# Minibinder variants against an HTH arsR-type domain-containing protein

The target was an HTH arsR-type domain-containing protein from Thermodesulfobacteriota.

Target sequence: MNTQYLQTLPDDWEAVARVFSALGDATRQKILLLFEPGESISLKSLTELLPLSRTAVTHHVTTLVRAGLLQPSKRGREVYYSLDLELAIEALDKVRTYAAEMLAASGEQMP

Starting binder sequence: SKRALVERARTAAEFTDDGEELIEMFLETILDIEDLEPGPDDDEIISSLFNVYMAGKARIEEAAQ

All structures and outcomes here are computed predictions, untested by experiment.

## Trial 1: p.Glu24Gln

With p.Glu24Gln in binder helix 2, predicted affinity increased over the starting design. Glu24 had hydrogen-bonded to target His59 and rested against Thr62. Gln24 instead hydrogen-bonded to target Thr58 and Thr62 and lay against Thr58. An amide can both donate and accept hydrogen bonds, which probably suited these hydroxyls better than a carboxylate did. Binder Ile30 also gained contact with target Leu43, and binder Asp43 with target Gly76. This variant became the baseline.

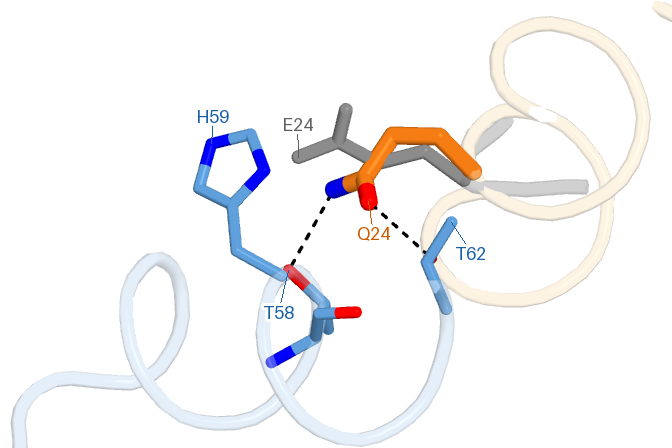
Binder p.Glu24Gln is shown with the old side chain in gray, the new one in orange, and target Thr58, His59 and Thr62 in blue. Dashes in these pictures mark polar contacts in a single prediction; the description keeps to bonds found in a majority of the models.

## Trial 2: p.Leu27Phe and p.Pro38Asp

Combining p.Leu27Phe in helix 2 with p.Pro38Asp in the following loop decreased predicted affinity sharply. Leu27 had nestled among target Leu43, Thr58, Val61, Thr62 and Tyr81, whereas Pro38 only grazed target Arg77. The variant could not be placed reliably on the target. An aromatic ring may have overcrowded the leucine's site, but this trial could not separate the mutations. Neither was kept.

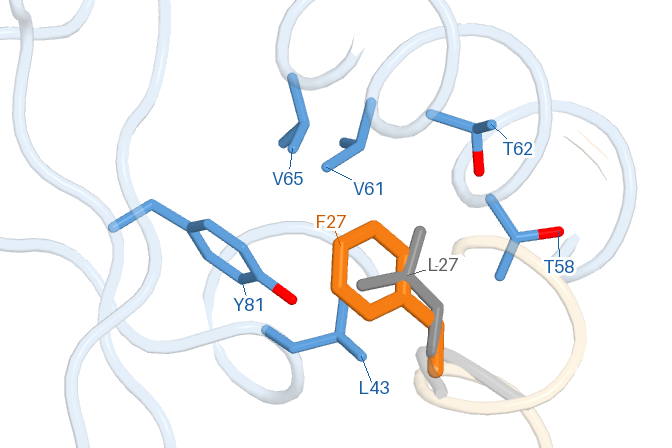
Binder p.Leu27Phe is shown among target Leu43, Thr58, Val61, Thr62, Val65 and Tyr81.

## Trial 3: p.Ile23Thr

The helix 2 mutation p.Ile23Thr decreased predicted affinity. Ile23 had touched target Thr62, Val65 and Arg66. Threonine no longer reached Arg66, and binder Phe26 lost contact with target Val79. The smaller, more polar side chain probably covered this stretch of target helix less well, and Ile23 stayed.

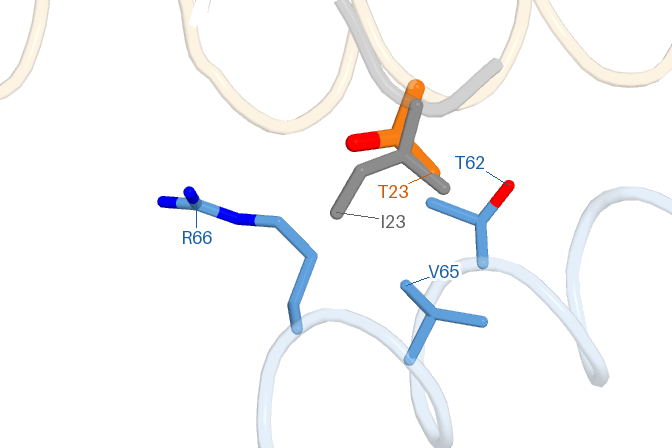
Binder p.Ile23Thr appears beside target Thr62, Val65 and Arg66.

## Trial 4: p.Phe26Leu and p.Glu28Lys

Together, p.Phe26Leu and p.Glu28Lys in helix 2 caused a large decrease in predicted affinity. In the baseline, Phe26 leaned on target Val79. Glu28 made a salt bridge and a backbone hydrogen bond with target Arg54, and also hydrogen-bonded to Thr58. No dependable binding arrangement emerged for the variant. Repulsion between lysine and Arg54 was a plausible cause, although losing the aromatic ring may also have mattered. Both mutations were dropped.

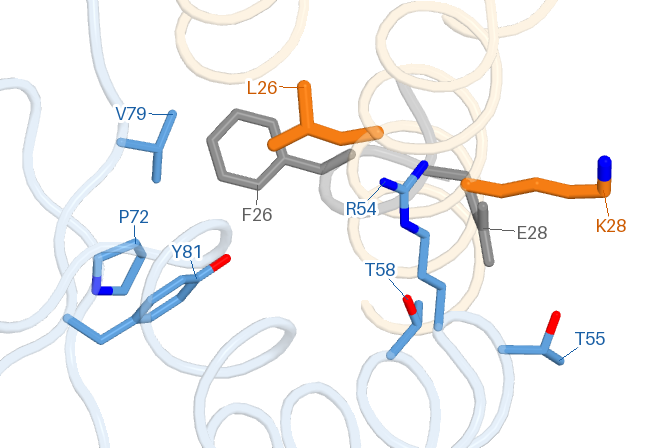
Binder p.Phe26Leu and p.Glu28Lys are drawn with target Arg54, Thr55, Thr58, Pro72, Val79 and Tyr81.

## Trial 5: p.Ile46Gln

After p.Ile46Gln in helix 3, predicted affinity decreased steeply. Ile46 had lain against target Lys74 and Arg77, while the variant's placement was uncertain. Lysine and arginine carry their charges on long hydrocarbon stems, and a polar amide was probably a poor partner for that surface. The baseline was unchanged.

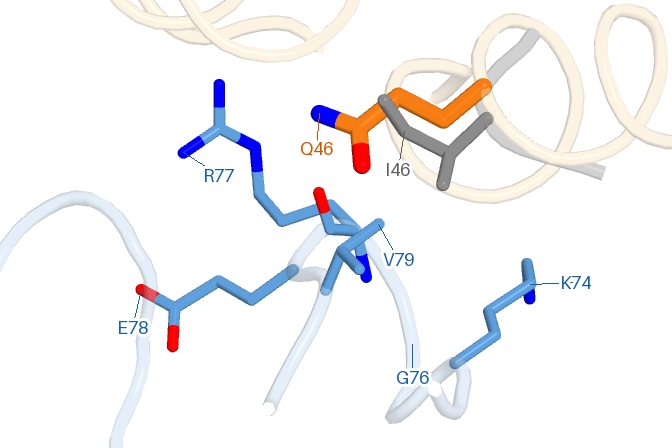
The p.Ile46Gln variant is laid onto the baseline pose near target Lys74, Gly76, Arg77, Glu78 and Val79.

## Trial 6: p.Ile30Lys

Introducing p.Ile30Lys into helix 2 greatly decreased predicted affinity. Ile30 had contacted target Leu43 and Val79, both hydrophobic. The variant gave no trustworthy complex to inspect, but burying a charge between those residues would likely be costly, because lysine would have to shed its surrounding water. Ile30 was retained.

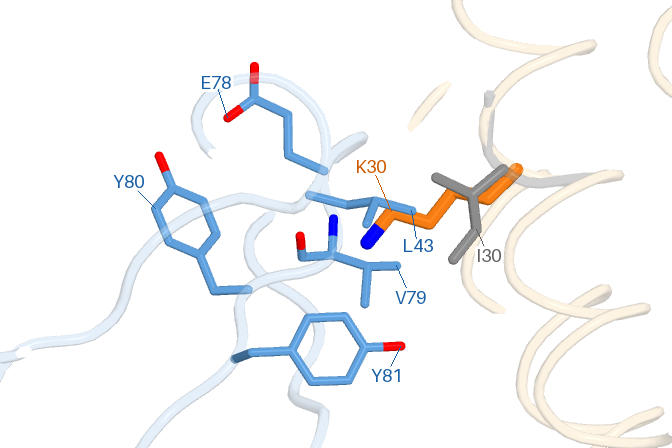
The p.Ile30Lys variant is overlaid on the baseline pose beside target Leu43, Glu78, Val79, Tyr80 and Tyr81.

## Trial 7: p.Leu31Ala

The mutation p.Leu31Ala, also in helix 2, brought a large decrease in predicted affinity. Leu31 had reached target Leu43, Thr47 and Arg54, and the alanine variant had no well-defined position on the target. A methyl group was presumably too short to fill that space, so being nonpolar was not enough. Leu31 stayed.

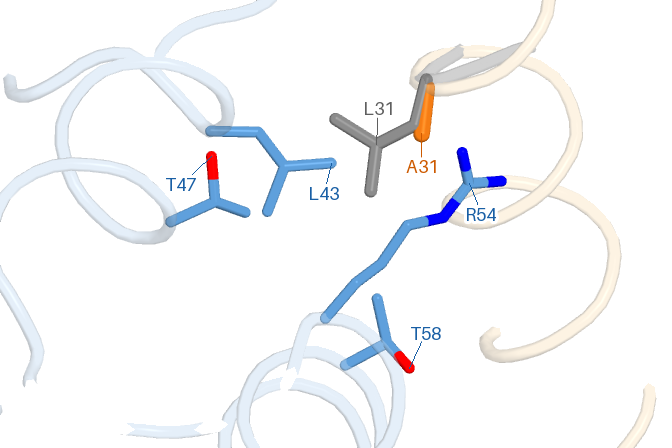
The p.Leu31Ala variant is superimposed on the baseline pose with target Leu43, Thr47, Arg54 and Thr58.

## Trial 8: p.Phe15Ala and p.Ile46Met

Pairing p.Phe15Ala in helix 1 with p.Ile46Met in helix 3 increased predicted affinity greatly. Position 15 had no consistent target contact before or after. Met46 lay against target Lys74 and Arg77, as isoleucine had, while binder Asp43 lost contact with target Gly76.

These contacts did not explain the gain. Flexible, unbranched methionine may have fitted the target's side chains better while staying nonpolar, or alanine may have changed how the binder's own helices settled. Neither mutation could be credited alone, and both entered the baseline.

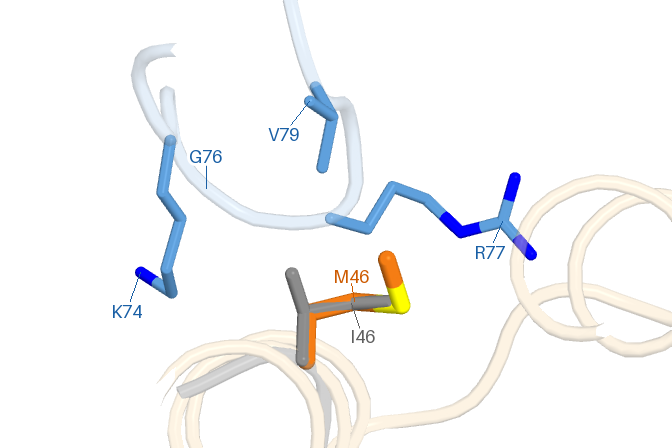
Binder p.Ile46Met is shown with target Lys74, Gly76, Arg77 and Val79.

## Trial 9: p.Leu27Phe

Made alone on the new baseline, p.Leu27Phe decreased predicted affinity sharply. Leu27 had still been surrounded by target Leu43, Thr58, Val61, Thr62 and Tyr81, and phenylalanine again left the binding geometry unresolved. The mutation was thus damaging without p.Pro38Asp, its partner in trial 2, probably because the site could not accommodate a larger, rigid ring. Leucine was kept.

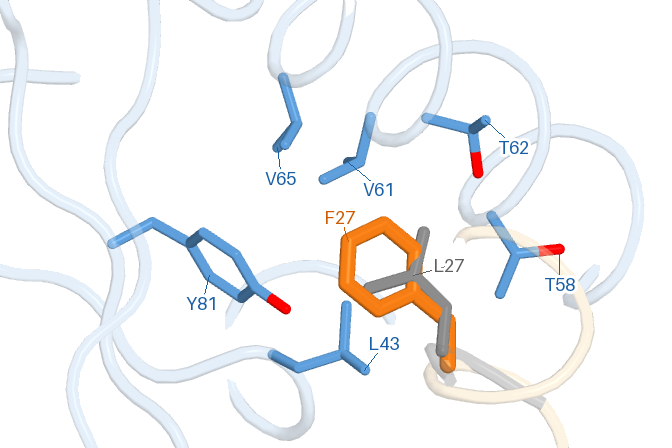
Target Leu43, Thr58, Val61, Thr62, Val65 and Tyr81 are drawn around binder p.Leu27Phe.

## Trial 10: p.Met46Leu

With p.Met46Leu in helix 3, predicted affinity decreased. Leucine kept methionine's contacts with target Lys74 and Arg77 and added Glu78 and Val79. Binder Lys2 also no longer sat near the like charge of target Arg77. However, binder Glu28 lost its salt bridge to target Arg54 and its hydrogen bond to Thr58. The branched side chain may have shifted the binder, gaining local contact at the expense of polar interactions elsewhere. Met46 remained.

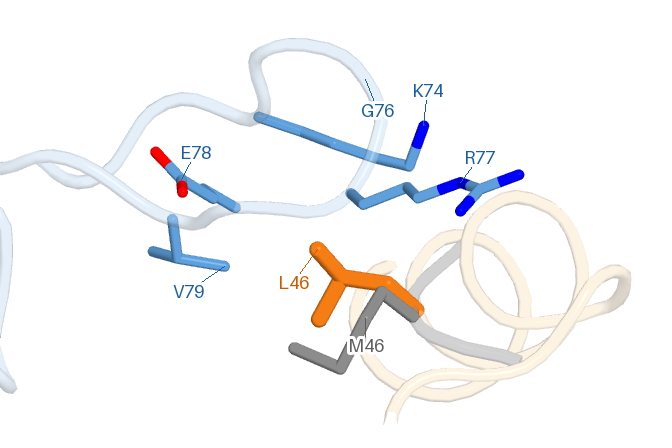
Binder p.Met46Leu appears with target Lys74, Gly76, Arg77, Glu78 and Val79.

## Trial 11: p.Asp32Glu and p.Phe50Leu

The combination of p.Asp32Glu in helix 2 and p.Phe50Leu in helix 3 decreased predicted affinity. Asp32 had formed a salt bridge with target Arg54, which glutamate only brushed. Phe50 had covered target Pro72, Ser73 and Lys74, whereas leucine made just glancing contact with Lys74. Binder Glu28 also lost its polar links to target Arg54 and Thr58. Each mutation preserved charge or hydrophobicity, so shape probably mattered, though their shares of the loss were unknown. Neither was carried forward.

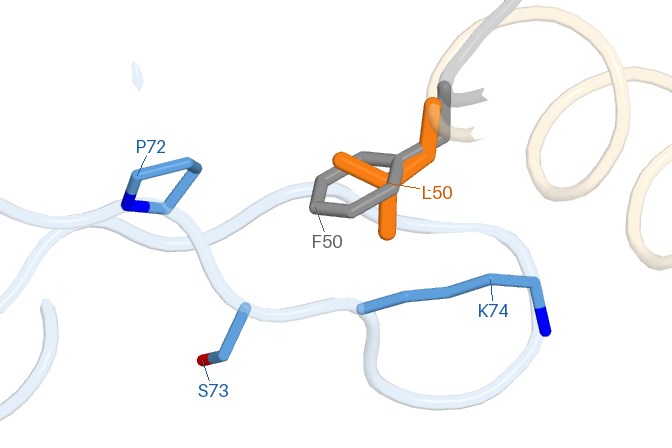
Binder p.Phe50Leu is shown against target Pro72, Ser73 and Lys74.

## Trial 12: p.Glu34Asn

Near the end of helix 2, p.Glu34Asn increased predicted affinity. Glu34 had made only marginal contact with target Lys44, Arg77, Glu78 and Val79, and Asn34 merely skimmed Lys44 and Arg77. Such faint contacts offered no clear explanation, although removing a negative charge near target Glu78 may have helped. Asn34 joined the baseline.

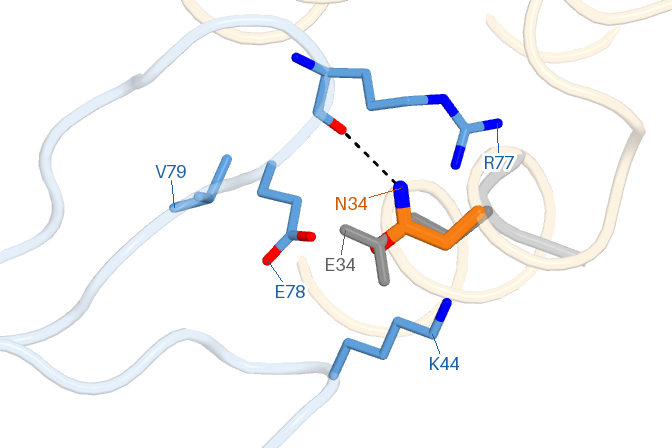
Binder p.Glu34Asn is drawn near target Lys44, Arg77, Glu78 and Val79.

## Trial 13: p.Pro38Asp and p.Asp43Glu

When the loop mutation p.Pro38Asp accompanied p.Asp43Glu in helix 3, predicted affinity decreased. Pro38 had rested on target Arg77, which aspartate scarcely reached. Glu43 kept Asp43's contact with target Gly76 but lost the salt bridge to Lys74. Backbone hydrogen bonds from binder Ile33 and Leu36 to target Arg77 also disappeared, as did the close approach of binder Lys2 to that arginine. A looser loop, a misplaced carboxylate or both could have been responsible, and the pair was discarded.

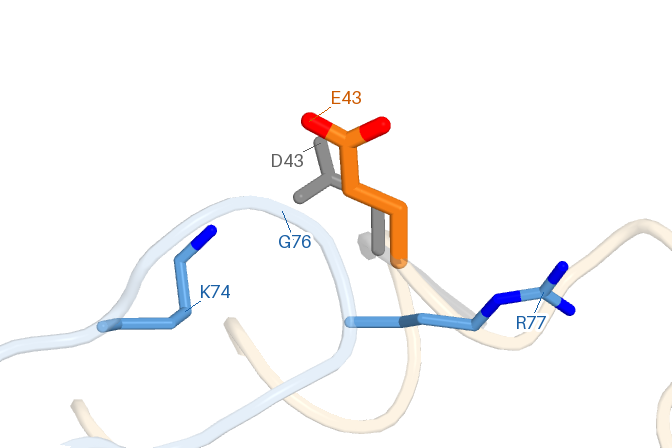
Binder p.Asp43Glu appears beside target Lys74, Gly76 and Arg77.

## Trial 14: p.Gly19Met

The helix 2 mutation p.Gly19Met produced an increase in predicted affinity. Glycine had hardly touched target Arg66, while methionine settled against it. The added side chain probably covered part of the arginine's stem, and replacing glycine may also have steadied the helix. Met19 was carried into the baseline.

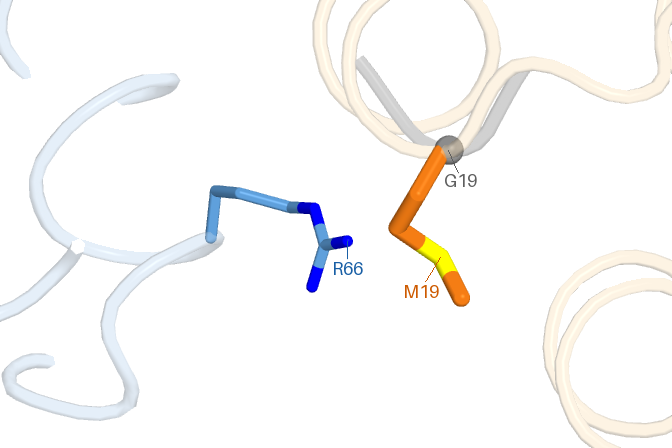
Binder p.Gly19Met is shown next to target Arg66.

## Trial 15: p.Ile30Trp

Following p.Ile30Trp in helix 2, predicted affinity decreased. Tryptophan retained isoleucine's contacts with target Leu43 and Val79 and extended to Lys44 and Glu78. Meanwhile, binder Ile33 lost its backbone hydrogen bond to target Arg77, and binder Met46 lost contact with target Lys74. The bulky ring may have pushed neighboring parts of the interface apart, and Ile30 was kept.

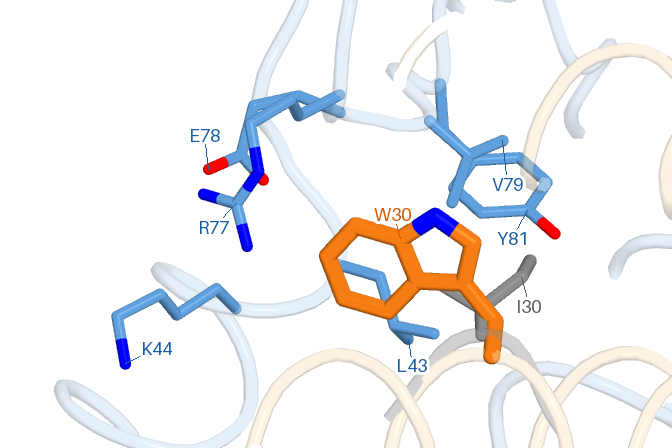
Binder p.Ile30Trp is drawn among target Leu43, Lys44, Arg77, Glu78, Val79 and Tyr81.

## Trial 16: p.Glu20Asp

In helix 2, p.Glu20Asp left predicted affinity essentially unchanged. Glu20 had lain against target Thr62 and Arg66. The shorter aspartate gave up Thr62 but stayed against Arg66 and formed a salt bridge with it. The gain and loss may have roughly cancelled, and the baseline kept Glu20.

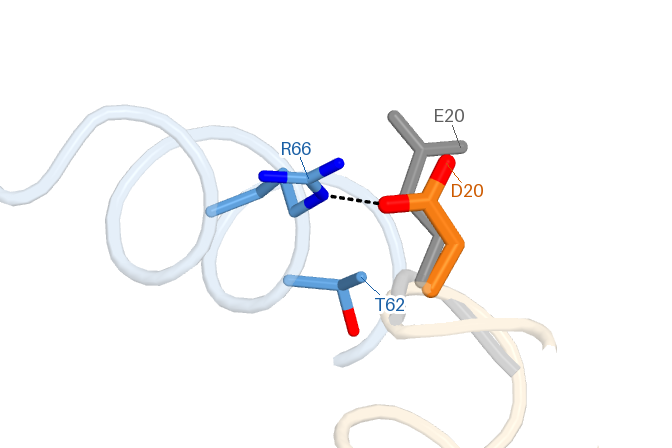
Binder p.Glu20Asp appears with target Thr62 and Arg66.

## Trial 17: p.Asp42Tyr

Placing p.Asp42Tyr in helix 3 decreased predicted affinity steeply. Asp42 had sat against target Arg77 in a salt bridge, and the variant could not be positioned with confidence. Tyrosine removed the complementary charge and added bulk, either of which could have disrupted the fit around that arginine. Asp42 stayed.

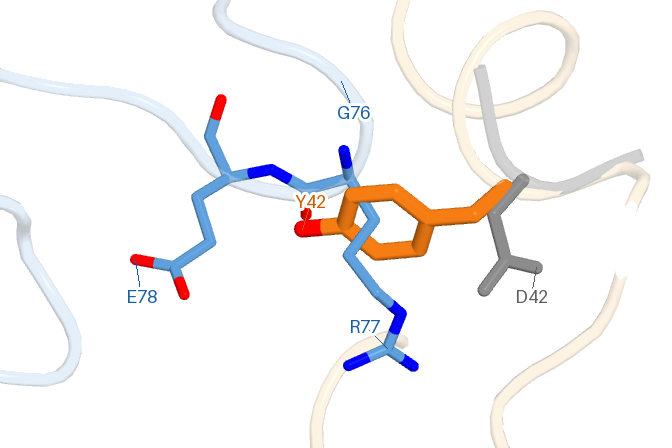
The p.Asp42Tyr variant is laid onto the baseline pose near target Gly76, Arg77 and Glu78.

## The final design

The variant from trial 14 ranked highest, carrying p.Phe15Ala, p.Gly19Met, p.Glu24Gln, p.Glu34Asn and p.Ile46Met. Its predicted affinity was far above that of the starting design, and its interface was modelled with confidence.

Final binder sequence: SKRALVERARTAAEATDDMEELIQMFLETILDINDLEPGPDDDEIMSSLFNVYMAGKARIEEAAQ

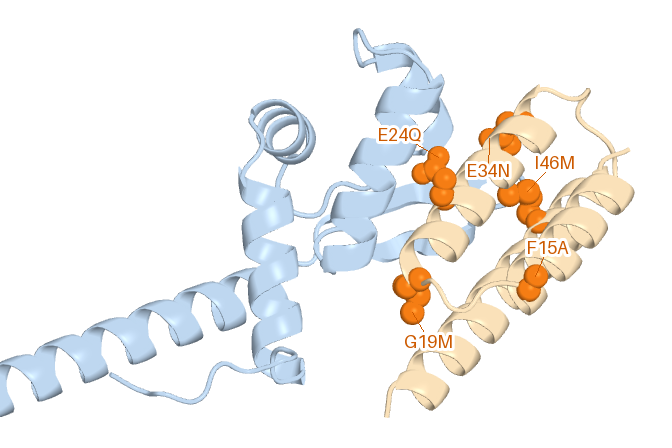
The whole final complex is shown with the target in pale blue, the binder in pale orange, and side chains that differ from the start as orange spheres.

## What this target wants from a binder

The predictions favored medium-sized aliphatic side chains along binder helix 2. Ile23 covered target Thr62, Val65 and Arg66, while Leu27, Ile30 and Leu31 gathered around target Leu43. Beside this core, they preferred an amide at binder position 24 for target Thr58 and Thr62, and methionine over glycine at position 19 for target Arg66. Position 20 accepted either acidic residue.

The best-ranked design also met the target's basic residues with acids: binder Glu28, Asp32 and Asp35 paired with Arg54, binder Asp42 with Arg77, and binder Asp43 with Lys74. Binder Ile33, Asn34 and Leu36 held target Arg77 through backbone hydrogen bonds, with binder Pro38 alongside. On helix 3, Met46 gave nonpolar cover to target Lys74 and Arg77, and binder Phe50 lay across the target strand from Pro72 to Lys74.

The predictions disfavored threonine at binder position 23, phenylalanine at 27, lysine or tryptophan at 30, alanine at 31, tyrosine at 42, and glutamine or leucine at 46. Support for keeping binder Phe26, Glu28, Asp32, Pro38, Asp43 and Phe50 was less direct, since they were changed only in pairs. Overall, the predictions favored side chains that filled their own site while preserving the polar contacts around target Arg54 and Arg77.